Mutating a minibinder against a bacterial thioredoxin-like protein

The target is a bacterial thioredoxin-like fold domain-containing protein. The site is mostly a helical surface that mixes leucines with lysines, bordered by loops carrying proline, isoleucine and methionine.

Target sequence: MIIEIVGTPSPKTLLLEKTVEKALKKLKLECRIIKVNDAKIIKEYGIITLPALVIDDHIIFTGRIPMQKELLDILSGRKTAVHGWCCGGHDHDEEDDECCGGGCCK

Starting binder, 75 residues: SPPPEVYIIEVRDYFEGQAKDEPDNLEVIIDVIEDIQKMVKKDKDISDDERKDSLKQLDELKDEVKKRKEEVLNN

Predicted structure:
């Protein structure tokens, strides 16, 4: 799971960054947080309102800082939703985007 | 990047608005204030007097947030 914090340097971007960091610590998730502050890259996302939270290429919200409870629910829901892609005894049921070489593929 | 006064104003607005009744968000604010203090200490574009004043204001805001957090946890 890759988390992107999209925004120029600002108080709201810093607040979002720390809010995400605290939620990850509470969930004991070690996710890579990428800060996206390049105007060209921000334009490519099509995001008009900053800051924005992007998780695995999905824009979760823009222009606000979530409360901790909301963010914990979002991160817990995505943790559950993602687990079905790469774990399981079957390695080919769909031509989807990937199966790792053993054990945890699907 | 915005000057320290903008950071202080916006963090206070967030504290007094969205976050003042939630201990978890108050803890986030304390961490943010500490990061702003690090940025102010390294900022080459402000005078020594402005740096000293901004760090003092950030310490005062941090103490207000810590006091509020204790009040919320005790109630």
């Amino acid at each position: 799971m890759i988390i992107e914090i999209v925004g120029t340097p600002s108080p709201k971007t810093l607040l979002l960054e720390k809010t995400v960091e605290k939620a990850l610590k509470k969930l004991k998730l070690e996710c890579r947080i990428i800060k996206v502050n390049d105007a060209k890259i921000i334009k490519e996302y099509g995001i008009i309102t900053l800051p924005a939270l992007v998780i695995d290429d999905h824009i979760i919200f823009t222009g606000r800082i979530p409360m901790q409870k909301e963010l914990l629910d979002i991160l817990s829901g995505r943790k559950t939703a993602v687990h079905g892609w790469c774990c399981g005894g079957h390695d080919h049921d769909e031509e989807d985007d990937e199966c790792c070489g053993g054990g945890c593929c699907k | 990047s915005p000057p320290p006064e903008v950071y202080i104003i916006e963090v206070r607005d967030y504290f007094e608005g969205q976050a003042k009744d939630e201990p978890d968000n108050l803890e986030v604010i304390i961490d943010v204030i500490e990061d702003i203090q690090k940025m102010v200490k390294k900022d080459k574009d402000i005078s020594d007097d402005e740096r000293k004043d901004s760090l003092k204001q950030l310490d005062e805001l941090k103490d207000e947030v810590k006091k509020r957090k204790e009040e919320v946890l005790n109630n």

All structures and changes in binding here are computed, and none has been checked by measurement. Each round mutates the parent sequence, meaning the best design so far, and is compared with it.

Q: What happens when the binder's aspartate 35, in its second helix, changes to phenylalanine?

A: The mutation is predicted to be harmless, and the parent stays. Asp35 rests against the target's Leu14 and Lys18, forming a salt bridge with the lysine. Phe35 touches both without the bridge, while binder Tyr7 gains contact with Leu14. Nonpolar contact may make up for the lost charge pair.

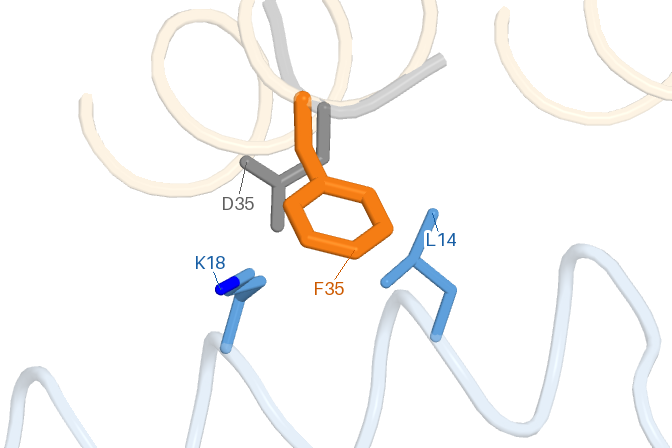
Aspartate 35 to phenylalanine beside target Leu14 and Lys18, with the old side chain gray, the new one orange and target residues blue. The close-ups each come from a single predicted structure, whose polar contacts are dashed; the text goes by what most predictions agree on, which may be fewer bonds.

Q: What about tyrosine 7 to arginine, in the first helix, with asparagine 25 to threonine, in the second?

A: The pair comes out behind in the prediction and is dropped. Tyr7 lies against the target's Ser10 and Pro11, whereas Arg7 keeps only Pro11. Asn25 touches target Met67 and hydrogen-bonds to the Gln68 backbone, but Thr25 hardly reaches either. Both losses could matter.

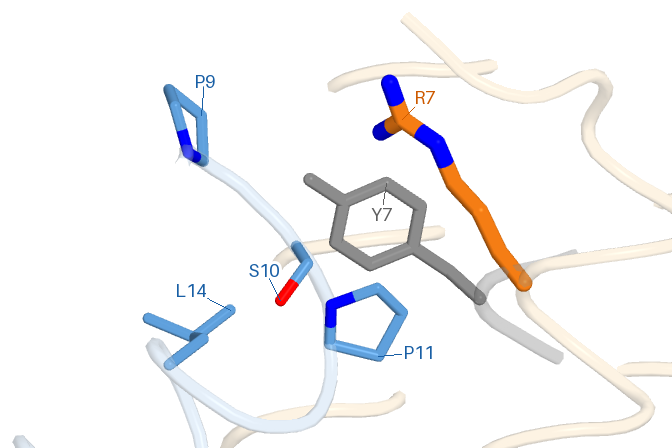
Tyrosine 7 to arginine, with target Pro9, Ser10, Pro11 and Leu14.

Q: How does tyrosine 14 to isoleucine, in the first helix, fare?

A: It is predicted to be very harmful and is discarded. Tyr14 spans the target's Leu15 and Ile65, while the shorter Ile14 reaches only Leu15. Binder Gln18 also loses its hydrogen bond to the Ile65 backbone, binder Tyr7 leaves target Ser10, and binder Glu22 leaves target Met67. The ring seems to help seat its neighbors.

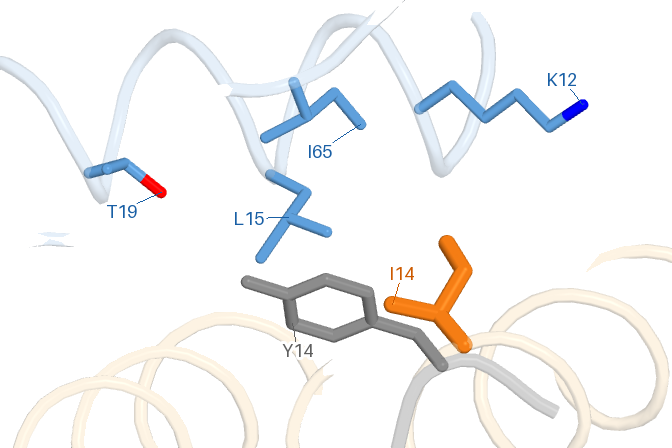
Tyrosine 14 to isoleucine, with target Lys12, Leu15, Thr19 and Ile65.

Q: And glutamate 22 to arginine, in the loop between those helices, with aspartate 35 to leucine?

A: Together they are predicted to be harmful, so neither is kept. Arg22 touches the target's Met67 as Glu22 did. Leu35 stays against target Lys18 but loses the salt bridge and the contact with Leu14. Adding positive charge and removing negative charge may suit this lysine-rich site poorly, though neither mutation can be singled out.

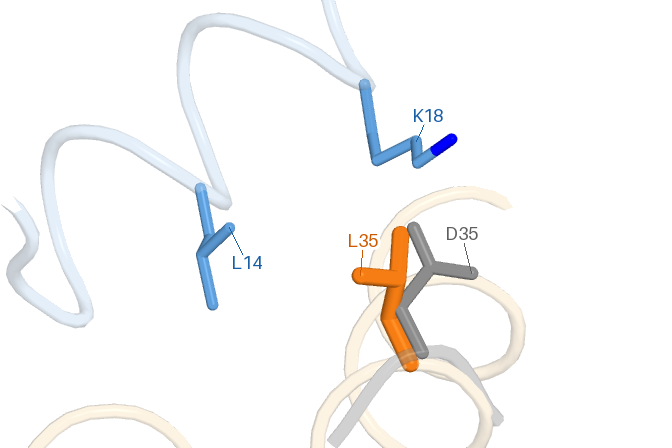
Aspartate 35 to leucine, with target Leu14 and Lys18.

Q: What does glutamate 10 to tyrosine do in the first helix?

A: It comes out about level in the prediction, leaving the parent in place. Glu10 touches the target's Pro11, and the larger Tyr10 extends to Lys12 and Leu15 as well. The contacts do not explain why this brings no gain.

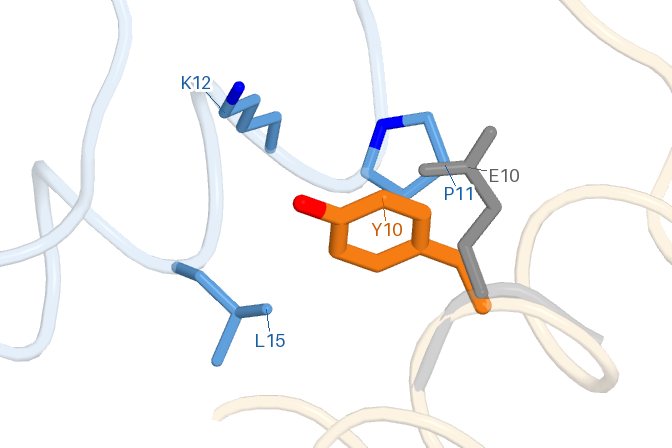
Glutamate 10 to tyrosine, with target Pro11, Lys12 and Leu15.

Q: What about glutamate 10 to threonine?

A: This too is predicted to be harmless and is not adopted. Thr10 keeps the target's Pro11 and adds Lys12. Acidic, aromatic and small polar side chains all touch the proline, which may be all this position needs to do.

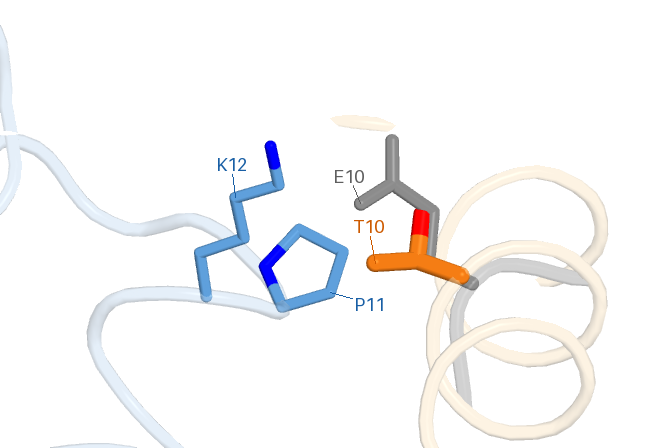
Glutamate 10 to threonine, with target Pro11 and Lys12.

Q: What comes of methionine 39 to tryptophan, farther along the second helix?

A: Predicted binding hardly changes, and the parent stands. Met39 only grazes the target's Leu14, and Trp39 makes no lasting contact. The position appears too peripheral for extra bulk to count.

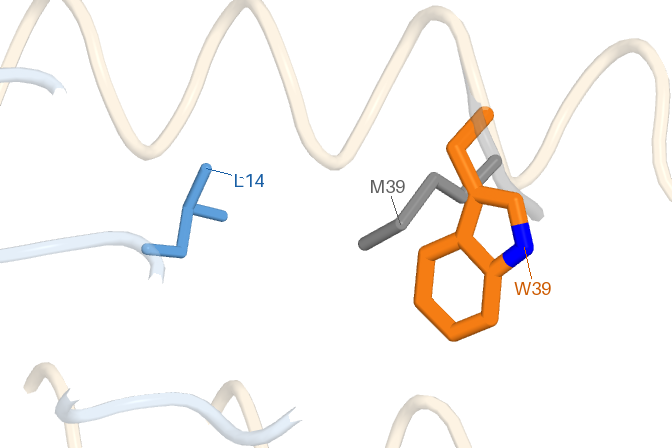
Methionine 39 to tryptophan, with target Leu14.

Q: How do tyrosine 7 to leucine and tyrosine 14 to lysine fare together?

A: They come out far behind in the prediction and are discarded. The binder has no reliable placement, so new contacts cannot be read. Gone are the rings that met the target's Ser10 and Pro11 on one side and Leu15 and Ile65 on the other. Round 3 makes Tyr14 a suspect, but either mutation could contribute.

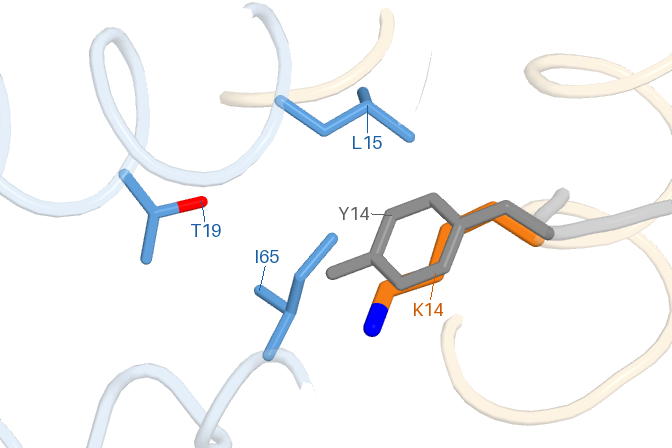
Tyrosine 14 to lysine, with target Leu15, Thr19 and Ile65.

Q: What happens with aspartate 35 to tryptophan?

A: It is predicted to be harmless, and the parent is retained. Like phenylalanine, Trp35 gives up the salt bridge but stays against the target's Leu14 and Lys18, and binder Tyr7 gains Leu14. There seems to be room for a large ring, but little reward.

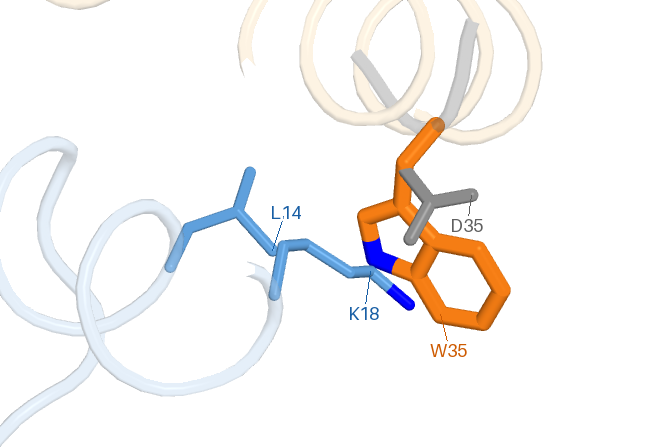
Aspartate 35 to tryptophan, with target Leu14 and Lys18.

Q: And tyrosine 14 to methionine?

A: The mutation is predicted to be harmful and is dropped. Met14 keeps the target's Leu15 but touches Lys12 in place of Ile65. Binder Gln18 again loses its bond to the Ile65 backbone, and binder Glu22 loses target Met67. Hydrophobicity alone apparently cannot replace the ring's reach and shape.

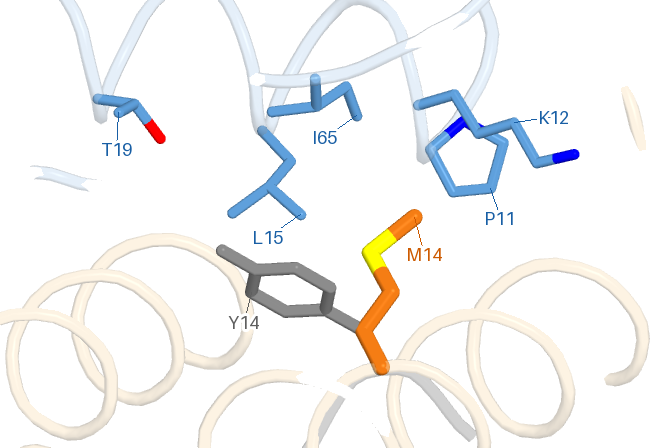
Tyrosine 14 to methionine, with target Pro11, Lys12, Leu15, Thr19 and Ile65.

Q: What about glutamine 18 to glutamate, in the first helix, with valine 32 to alanine, in the second?

A: The pair comes out ahead in the prediction and becomes the parent sequence. Glu18 keeps the target's Met67 but loses the hydrogen bond to the Ile65 backbone. Val32 touched target Leu14, Leu15 and Lys18, while Ala32 touches only Leu14.

Elsewhere, binder Tyr7 gains Leu14, binder Tyr14 gains Met67 and binder Asp31 gains Lys18, though binder Glu22 loses Met67. A smaller side chain may let the helices settle differently, or added negative charge may suit the site. The round cannot separate these ideas.

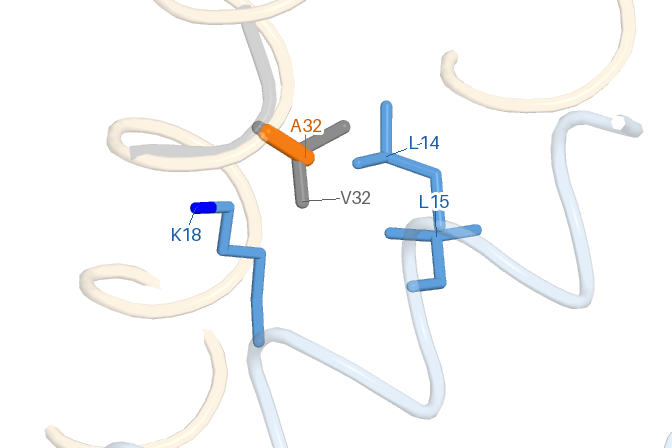
Valine 32 to alanine, with target Leu14, Leu15 and Lys18.

Q: How does aspartate 35 to threonine fare in this parent?

A: It is predicted to be harmless and is not carried forward. Thr35 still touches the target's Leu14 and Lys18, with a hydrogen bond to the lysine replacing the salt bridge. A neutral polar partner appears sufficient.

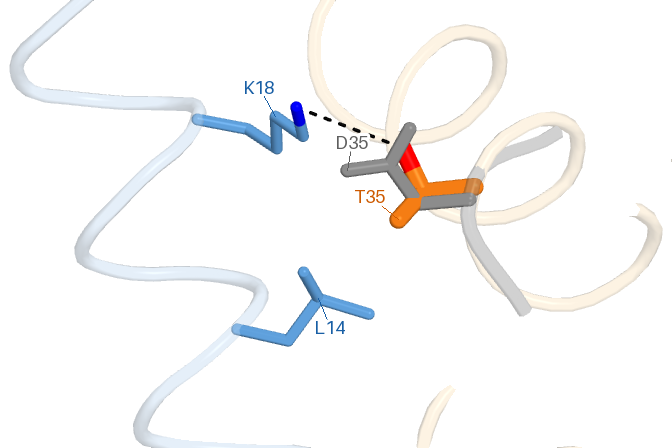
Aspartate 35 to threonine, with target Leu14 and Lys18.

Q: What comes of tyrosine 14 to leucine with glutamate 22 to asparagine?

A: The combination is predicted to be very harmful and is rejected. No dependable binding arrangement emerges. In the parent, Tyr14 touches the target's Leu15, Ile65 and Met67, while Glu22 has no stable contact. That points toward the lost tyrosine, although a change in the binder's loop could also matter.

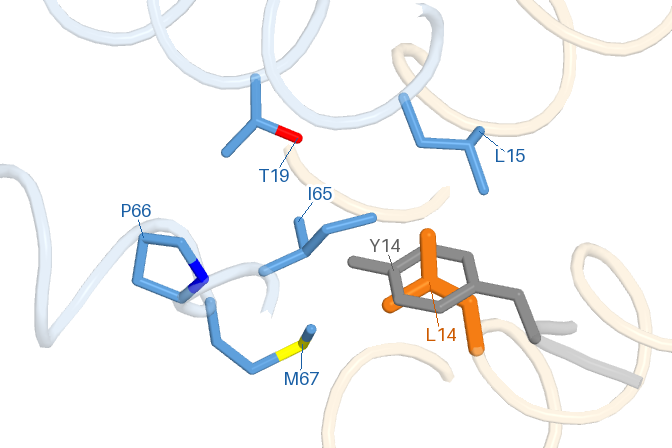
Tyrosine 14 to leucine, with target Leu15, Thr19, Ile65, Pro66 and Met67.

Q: What does asparagine 25 to glutamine do?

A: It is predicted to be helpful and joins the parent sequence. Asn25 hydrogen-bonds to the backbone of target Gln68. Gln25, one carbon longer, bonds to both Gln68 and target Thr19 while staying against Met67. The extra reach plausibly lets it tie these parts of the site together.

Binder Pro2 also gains target Pro9, and binder Glu22 regains Met67. Meanwhile binder Tyr14 and Glu18 slip off Met67, and binder Asp24 packs less closely against target Lys26.

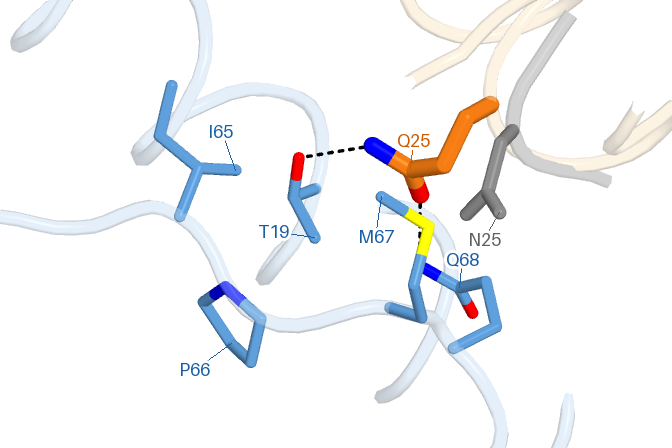
Asparagine 25 to glutamine, with target Thr19, Ile65, Pro66, Met67 and Gln68.

Q: What about aspartate 35 to threonine now that Gln25 is in place?

A: It again comes out level in the prediction, so Asp35 stays. Thr35 makes the same trade of salt bridge for hydrogen bond with the target's Lys18, and keeps Leu14. The tolerance holds in both parents.

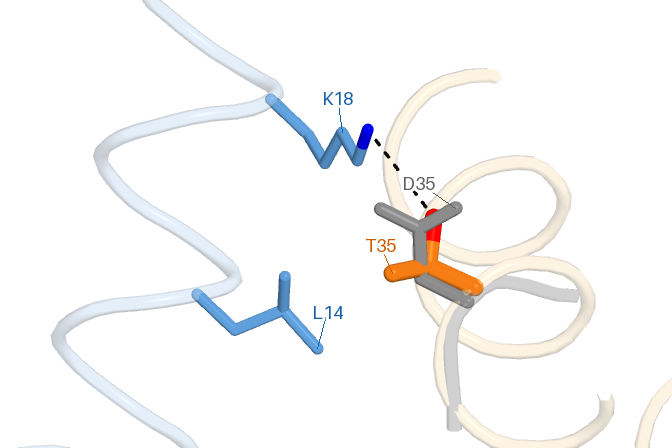
Aspartate 35 to threonine, with target Leu14 and Lys18.

Q: How does proline 2 to threonine, near the binder's N-terminus, fare?

A: It comes out behind in the prediction and is dropped. Pro2 rests against the target's Pro9, whereas Thr2 hydrogen-bonds to that residue's backbone. Binder Asp31 also loses target Lys18. An exposed hydrogen bond competes with water and may be worth less than a rigid ring's nonpolar contact.

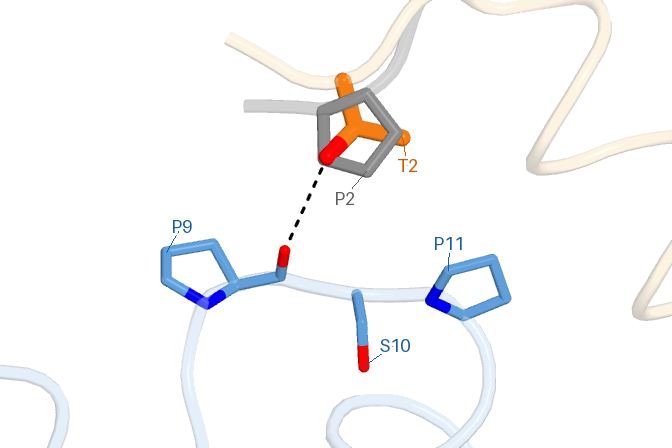
Proline 2 to threonine, with target Pro9, Ser10 and Pro11.

Q: And glutamine 25 to glutamate with aspartate 35 to arginine?

A: The pair is predicted to be harmless, and the parent remains. Glu25 loses the bond to the target's Thr19 but touches Met67 and bonds to the Gln68 backbone. Arg35 stays against target Leu14 and Lys18 and forms a salt bridge with target Glu17, at the price of like charges nearby on target Lys18 and Lys35. Binder Tyr7 gains a hydrogen bond to the backbone of target Ser10. Gains and losses may cancel.

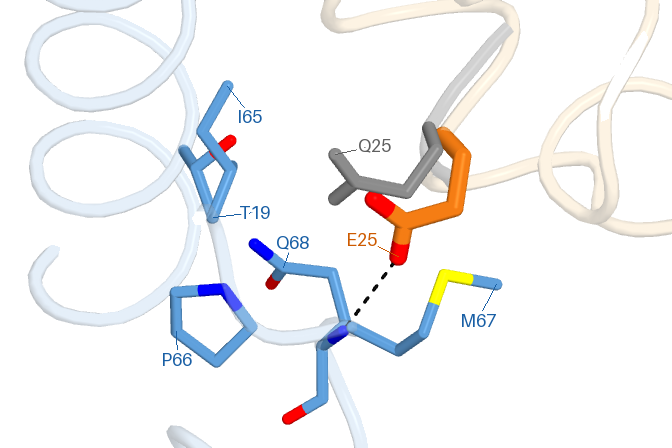
Glutamine 25 to glutamate, with target Thr19, Ile65, Pro66, Met67 and Gln68.

Q: What happens with glutamate 18 to arginine?

A: Predicted binding is about the same, and Glu18 stays. Glu18 only brushes the target's Ile65 and Met67, and Arg18 only Met67. Binder Pro2 loses target Pro9 and binder Gln25 loses its bond to target Gln68, without evident cost. Charge at position 18 seems to matter little in this parent.

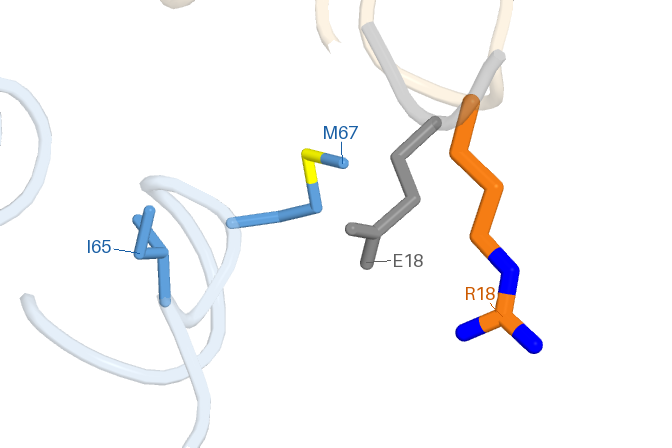
Glutamate 18 to arginine, with target Ile65 and Met67.

Q: What does valine 28 to phenylalanine do in the second helix?

A: It is predicted to be very harmful and is discarded. Val28 nestles among the target's Lys18, Thr19 and Lys22, but with Phe28 the binder finds no convincing position. The ring is probably too large for a space that suits valine.

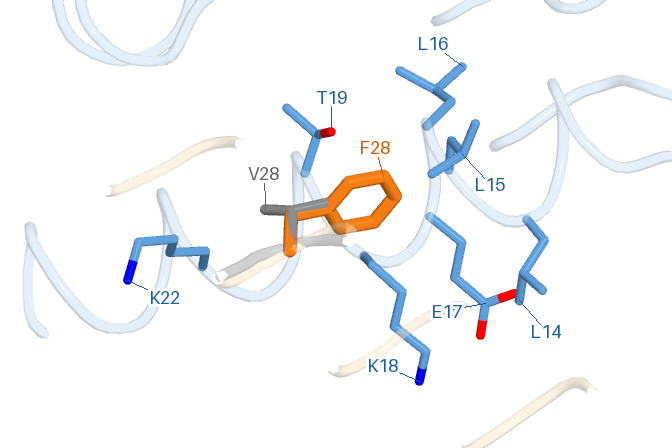
Valine 28 to phenylalanine, laid onto the parent's pose, with target Leu14, Leu15, Lys18, Thr19 and Lys22.

The best design comes from round 14 and carries glutamine 18 to glutamate, asparagine 25 to glutamine and valine 32 to alanine. It comes out far ahead of the starting binder in the prediction, with a confidently modelled interface.

Final sequence: SPPPEVYIIEVRDYFEGEAKDEPDQLEVIIDAIEDIQKMVKKDKDISDDERKDSLKQLDELKDEVKKRKEEVLNN

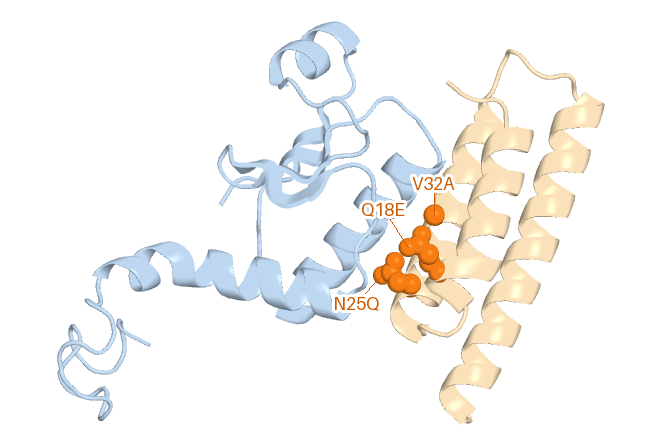
The final complex, with the target pale blue, the binder pale orange and the side chains that differ from the start as orange spheres.

The predictions favor a binder with tyrosine at position 14, spanning the target's Leu15 and Ile65, and a compact valine at 28 against target Lys18, Thr19 and Lys22. At binder position 25 they favor a polar side chain that reaches target Gln68, with glutamine also bonding to Thr19. Proline is preferred over threonine at binder position 2, beside target Pro9. Alanine at binder position 32 and tyrosine at 7 belong to the favored design, though neither position was changed alone.

Binder Asp24 and Glu27 pair with the target's Lys22, and Asp24 also with Lys26, but neither was varied. Binder positions 10, 18, 35 and 39 accept quite different side chains, and extra bulk there brings no predicted gain. Above all, the predictions argue against replacing the binder's Tyr14 with an aliphatic side chain or crowding position 28 with a large ring.